The starting design was a nanobody that sat with all three CDR loops against the strands and adjoining helices of a bacterial response regulator.

Target sequence: MIKRILVIDDDEAIRKVFLLALEGTSFQVDTVSSGEKGIEMVQEQSYDLIYIDLKMPGMNGVDTLKKIRKINPDIPVYIITAYYGEFADQLTKAQADGLNFELMMKPLTMDQIVCLTRGILEGSTLY

Starting nanobody sequence: QVQLQESGGGLVQAGGSLRLSCAASGGTDSILVMAWFRQAPGKAREFAAGIKRLDDSTDYEDSVKGRFTISRDNAKNTMYLQMNSLKPEDTAVYYCAARNIWSSKFVTRPSEYDYWGKGTQVTVSS

A model of the two together, with the target as the first chain:
């Protein structure tokens, strides 16, 4: 089965970095520019991994994840941000309330994206 | 670029105490996990203790649990390791390490840590 990845980030440059980093893999990568559209995609098809930017206009990444978890409680999710300090209280409360996610700080390299993604989807024994 | 500097190592008699410090500088906002590793003579570098942002959770290697306490001061960007009831087998070079990924489980492999200090020697005499 082809593994499917969803990237939710309002920054076109970030969406392009993910597409380029994963181009040489067998994974199918869908990108969307808003939390609302990301929720629609999860309702319409299955994903094996979701990357969510934290700071987005309208619905932020924590609120987006809360809605996604009502649809599917188990999909691996990484929240990606340059803005840990601004969102620290919200992230802490979400974690304490049992919201399941991982967190990664920007900036990301293409190698980091490939290694993390393969480790999650193909197994973690690589390094 | 994140830089880590250890201090507080030295020579101490068995049963004694030391407090190690790790000062972080240069882009410290990206640091989500900090840990102490140690390397005894002729052995591999091994996880000793770690602390994570968000929930301030900690983890310890079994042989130090109850004797070592990890903490951090976010205002000073400094992590501490309080080492009590020291034993000769605690003799090692102690390294501060940091990573920019937060996970619900602690990662204890050295290869998962992005930034390293130069190490500080702790010697416990019998």

Residues are numbered sequentially along each chain, not by an antibody scheme. In CDR3, Asn100 and Trp102 made backbone-to-backbone hydrogen bonds with target Met105 and Leu103, respectively. Binder Ile101 rested against target Tyr78 and Met104, and binder Ser103 hydrogen-bonded to target Glu102. Leu32 of CDR1 and Leu54 of CDR2 covered a largely hydrophobic patch around target Tyr84.

Every structure, gain, loss and neutral effect described here was computed rather than measured. Each design was built on, and compared with, the best one so far, called the template.

## Design 1

Leu54Phe with Ser104Asn ranked worse than the starting design. Binder Leu54 had fitted against target Tyr84, Leu91 and Phe101, while Ser104 in CDR3 only grazed target Glu102. The variant could not be placed reliably on the target. The phenyl ring may have been too bulky for the leucine site, but the two effects were not separated.

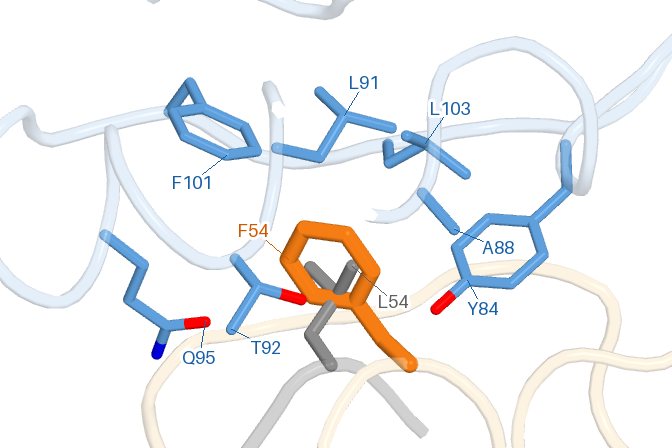
Leu54Phe is shown near target Tyr84, Leu91 and Phe101, with the old side chain gray, the new one orange and target residues blue. In every panel, a dashed line is a polar contact in that particular model; the discussion ignores those that don't recur across predictions.

## Design 2

Ile101Val with Ser111Arg probably lowered predicted affinity and was not kept. Binder Ser111, further along CDR3, had made no stable contact, whereas Ile101 lay against target Tyr78 and Met104. Valine, one carbon smaller, might cover that surface less fully, although the variant's binding position was uncertain.

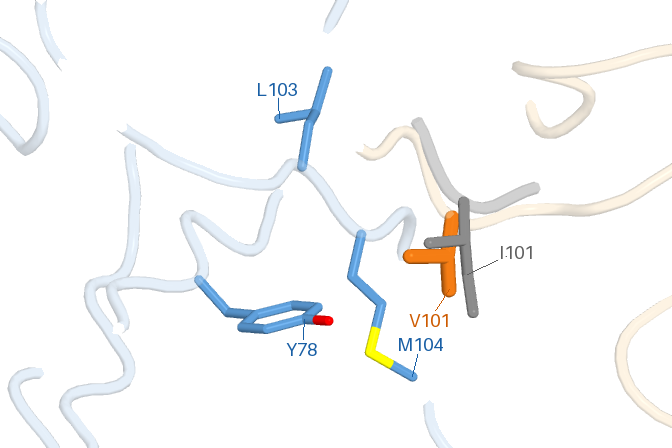
Ile101Val is shown beside target Tyr78, Leu103 and Met104.

## Design 3

Combining Leu32Tyr and Leu54Trp gave a design that ranked far worse. Between them, the two binder leucines had contacted target Tyr84, Leu91, Phe101, Leu103 and Met105. No dependable arrangement emerged with the aromatic replacements, suggesting that this patch lacked room for one or both.

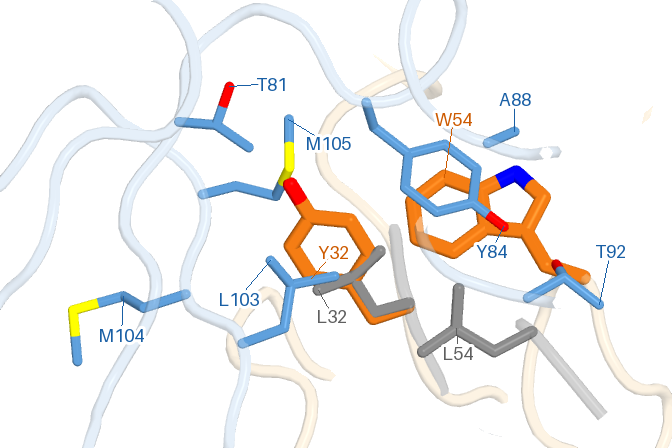
Leu32Tyr and Leu54Trp are overlaid on the template's pose near target Tyr84, Leu103 and Met105.

## Design 4

Arg109Asn left predicted affinity about the same, and the template was retained. This CDR3 position made no lasting target contact with either side chain, which may explain why removing its positive charge mattered little.

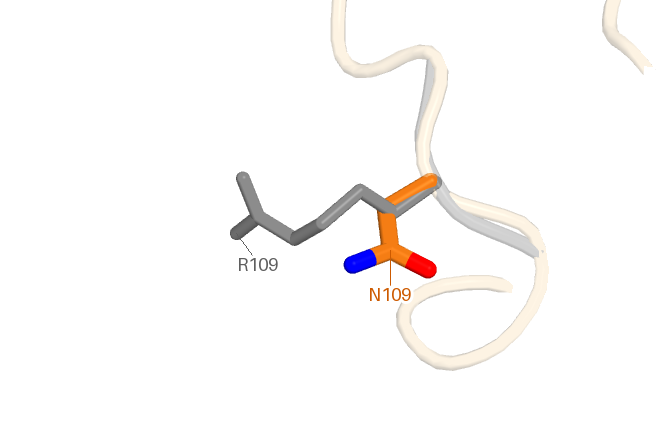
Arg109Asn is shown with the old binder overlaid on the new pose and no target residue close enough to draw.

## Design 5

Asn100Val ranked better and became the template. Binder Asn100 had shared a backbone hydrogen bond with target Met105, while the valine only brushed target Leu103 and Met104. Binder Leu54 also lost contact with target Phe101. These contacts did not explain the gain, though valine's preference for an extended backbone may have suited a loop lying along a target strand.

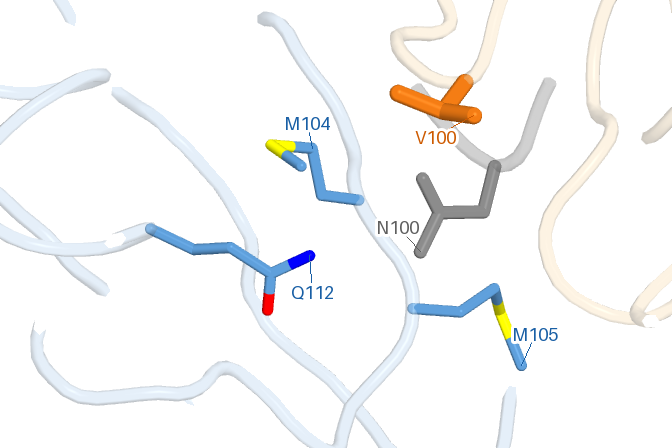
Asn100Val is shown near target Met104, Met105 and Gln112.

## Design 6

With Ile101Tyr, predicted affinity was far lower. Binder Ile101 had nestled among target Tyr78, Glu102 and Met104, and the tyrosine variant found no convincing fit. This single substitution suggested that a long ring with a polar tip was poorly matched to the site.

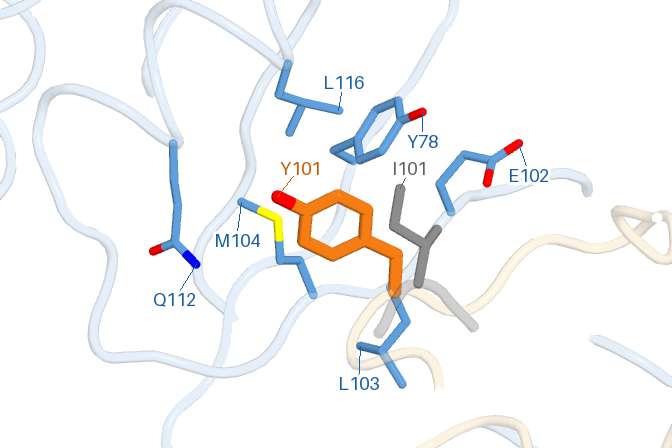
Ile101Tyr is shown among target Tyr78, Glu102, Met104 and Leu116.

## Design 7

Asp29Gln with Trp102Leu ranked better, and both were carried forward. Binder position 29 in CDR1 grazed target Met105 before and after. Leu102 gave up the tryptophan's packing against target Gln95, Phe101 and Leu103 but kept the backbone bond to Leu103.

Binder Lys52 and Asp55 gained hydrogen bonds to target Gln95, while binder Ser104 lost its backbone bond to Gln95 and settled against target Phe101. Removing the bulky indole may have allowed this rearrangement, but neither substitution was tested alone.

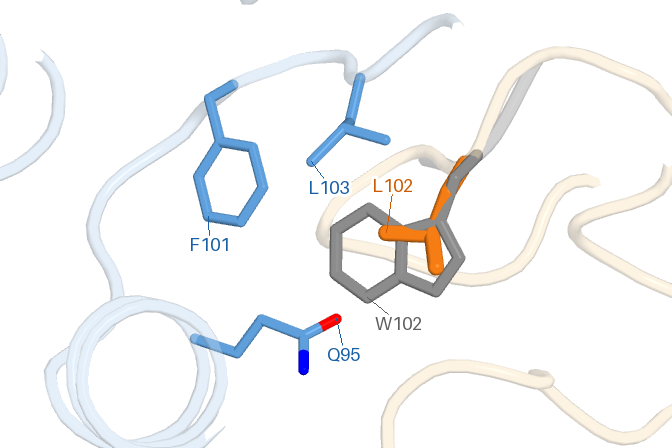
Trp102Leu is shown beside target Gln95, Phe101 and Leu103.

## Design 8

Leu54Asp with Leu102Ile ranked far worse, with no trustworthy binding position. Binder Leu54 had lain against target Tyr84, Ala88 and Leu91, where burying a carboxylate would probably be costly. Isoleucine branches close to the main chain and might also have disturbed the bond from binder position 102 to target Leu103.

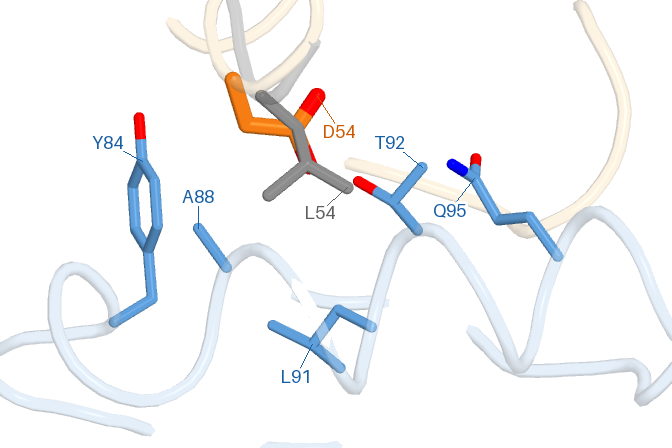
Leu54Asp is overlaid on the template's pose near target Tyr84, Ala88 and Leu91.

## Design 9

Leu32Ile and Ser104Ala together sharply lowered predicted affinity. Binder Leu32 had covered target Leu103, Met104 and Met105, and binder Ser104 had bonded to the backbone of target Phe101 through both its main chain and its hydroxyl. The variant's placement was unresolved. Loss of the hydroxyl, altered branching at position 32, or both could have been responsible.

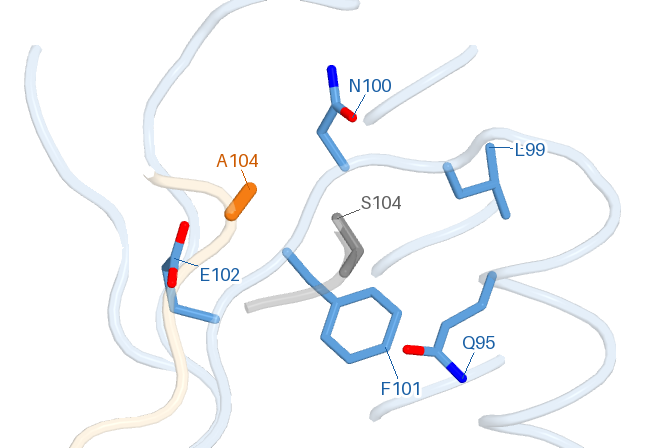
Ser104Ala is overlaid on the template's pose near target Gln95, Asn100 and Phe101.

## Design 10

Arg53Phe with Arg109Asn gave higher predicted affinity, and both entered the template. Binder position 53 in CDR2 still touched target Tyr84 only lightly, position 109 still lacked a stable contact, and binder Asp55 lost its hydrogen bond to target Gln95. The earlier neutrality of Arg109Asn pointed to Phe53 as the likelier contributor, but the contacts offered no clear reason.

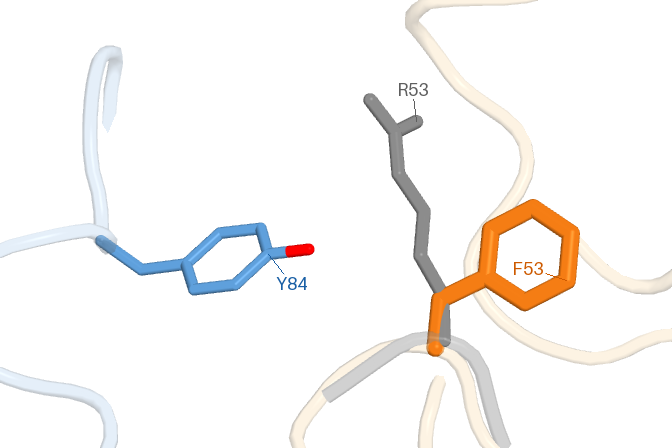
Arg53Phe is shown next to target Tyr84.

## Design 11

The design carrying Leu102Arg and Ser103Thr ranked far worse. Binder Leu102 and Ser103 had hydrogen-bonded to target Leu103 and Glu102, respectively, and their replacements could not be positioned with confidence. A long, charged side chain near hydrophobic residues, or an added methyl beside the strand, may have disrupted this pairing.

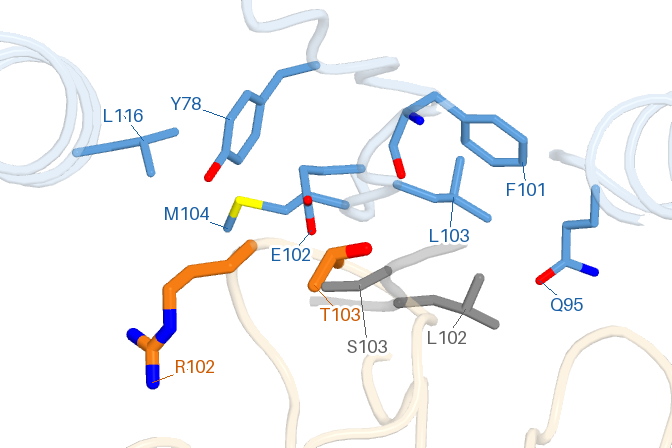
Leu102Arg and Ser103Thr are overlaid on the template's pose near target Phe101, Glu102 and Leu103.

## Design 12

Asp55Asn with Ser104Thr ranked about level with the template and was not adopted. Binder Asn55 stayed against target Thr92 and added a hydrogen bond to it. Thr104 kept a side-chain bond to the backbone of target Phe101 and met target Gln95, but lost serine's main-chain pairing and its bond to target Asn100. Binder Lys52 also lost its bond to Gln95, so gains and losses may have cancelled.

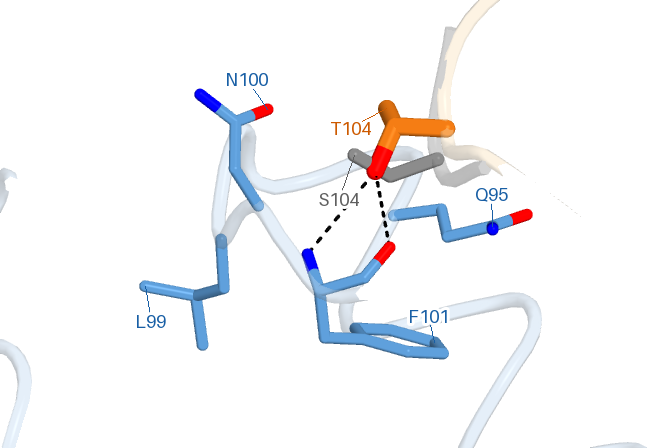
Ser104Thr is shown near target Gln95, Asn100 and Phe101.

## Design 13

Ser103Gly with Ser104Asn ranked better and became the template. Binder position 103 exchanged a hydrogen bond to target Glu102 for a backbone bond to target Gln95, which lost its bond to binder Lys52. Asn104 lacked serine's main-chain pairing but lay against target Gln95 and Asn100, hydrogen-bonding to Asn100 and to the backbones of target Leu99 and Phe101.

Glycine's flexibility may have helped the amide reach this target loop. Ser104Asn had also appeared in the lower-ranked Design 1, so any benefit may have been masked there or have depended on its neighbours.

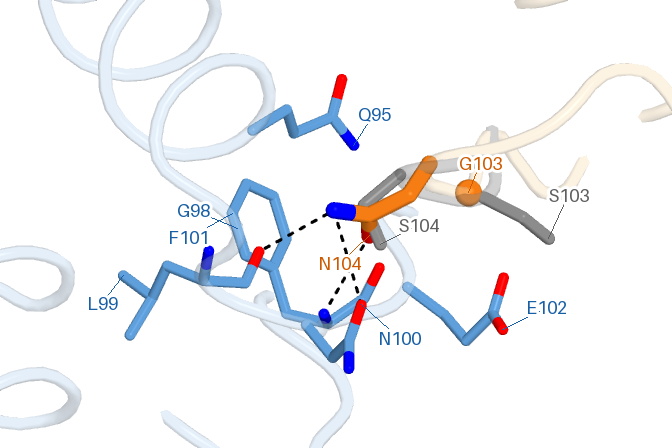
Ser103Gly and Ser104Asn are shown with target Gln95, Leu99, Asn100, Phe101 and Glu102.

## Design 14

After Ser30Leu and Asn104Tyr, predicted affinity was much lower, and no reliable complex emerged. Ser30 in CDR1 had only skimmed target Met105. Tyrosine was unlikely to reproduce the amide's bonds to target Leu99, Asn100 and Phe101, although crowding by binder Leu30 could not be excluded.

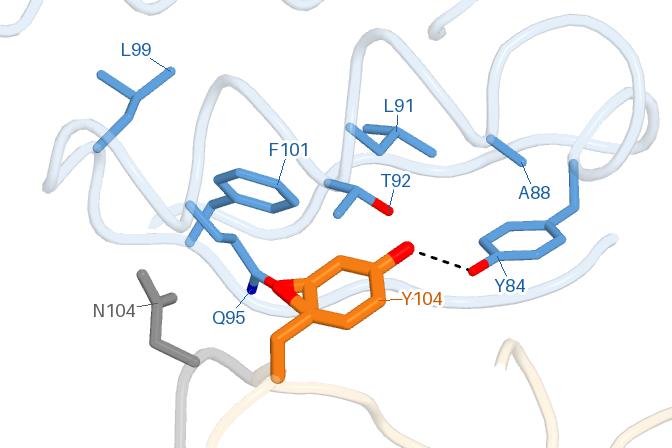
Asn104Tyr is shown near target Leu91, Gln95, Leu99 and Phe101.

## Design 15

Asp55Tyr with Gly103Lys ranked far worse. Binder Asp55 had rested on target Thr92, and the backbone of binder Gly103 had bonded to target Gln95. The variant's orientation was uncertain, but either larger side chain could have hindered close approach to this helix.

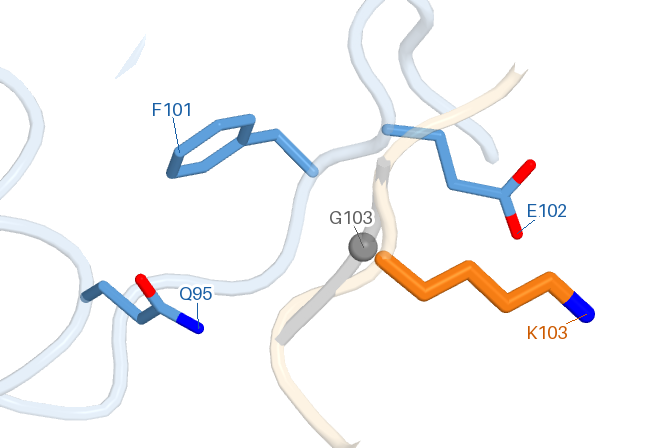
Gly103Lys is shown beside target Gln95, Phe101 and Glu102.

## Design 16

Ile101His and Gly103His gave far lower predicted affinity and no well-defined fit. Histidine at binder position 101 brought a polar ring to the site where isoleucine had met target Tyr78, Glu102 and Met104. At position 103 it may have restricted the backbone shape that reached target Gln95.

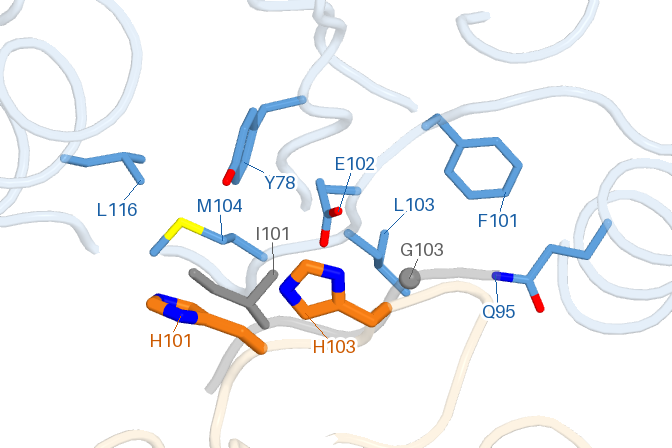
Ile101His and Gly103His are shown near target Tyr78, Gln95, Glu102 and Met104.

## Design 17

Ile101Leu with Asn104His ranked far worse. Binder Leu101 still lay against target Tyr78 and Met104 but no longer met Glu102. His104 made only glancing contact with target Gln95, Asn100 and Phe101, without the asparagine's hydrogen bonds. Their loss was a plausible cause, though the altered shape at position 101 may have contributed.

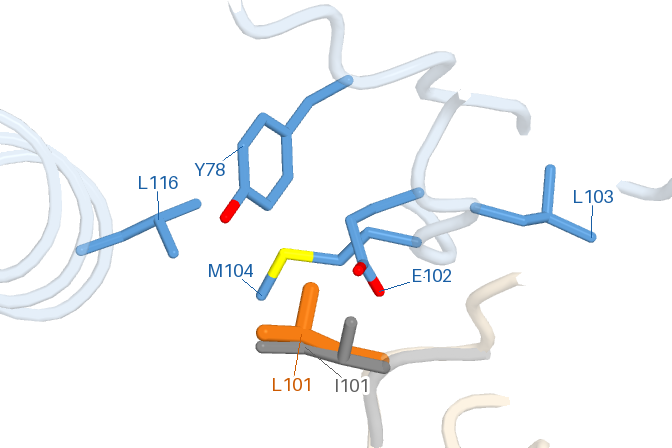
Ile101Leu is shown beside target Tyr78, Glu102 and Met104.

## The resulting interface

Design 13 was the best overall and ranked far better than the start. It carried Asp29Gln, Arg53Phe, Asn100Val, Trp102Leu, Ser103Gly, Ser104Asn and Arg109Asn, and its interface was predicted with confidence.

Final nanobody sequence: QVQLQESGGGLVQAGGSLRLSCAASGGTQSILVMAWFRQAPGKAREFAAGIKFLDDSTDYEDSVKGRFTISRDNAKNTMYLQMNSLKPEDTAVYYCAARVILGNKFVTNPSEYDYWGKGTQVTVSS

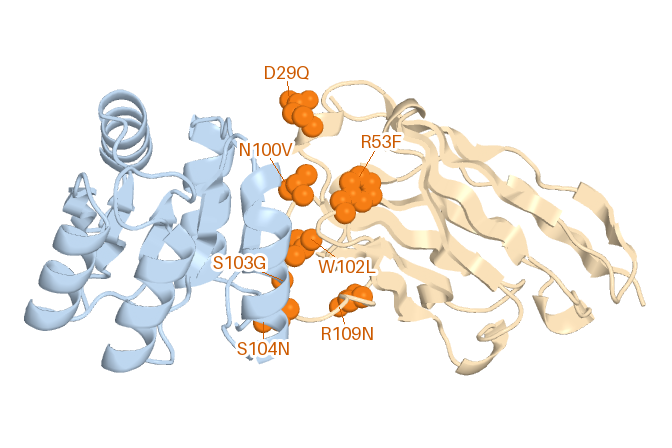
The whole final complex is shown with the target pale blue, the binder pale orange and side chains that differ from the start as orange spheres.

The predictions favored medium-sized aliphatic side chains on the target's hydrophobic surfaces: binder Leu32 over target Tyr84 and Leu103 to Met105, binder Leu54 against target Tyr84, Ala88 and Leu91, and binder Ile101 against target Tyr78, Glu102 and Met104. Alongside these, binder Phe53 made a backbone hydrogen bond to target Tyr84, and binder Asp55 rested on target Thr92.

In CDR3, they favored valine at 100, leucine at 102 pairing its backbone with target Leu103, glycine at 103 reaching target Gln95, and a small hydrogen-bonding residue at 104 facing the target's Leu99 to Phe101 loop, preferably asparagine when paired with that glycine. The clearest feature to avoid was tyrosine at binder position 101. On the evidence of paired substitutions only, the predictions also disfavored aromatic rings at 32, 54 or 104, charge at 54 or 102, side chains larger than serine at 103, and loss of the polar group at 104.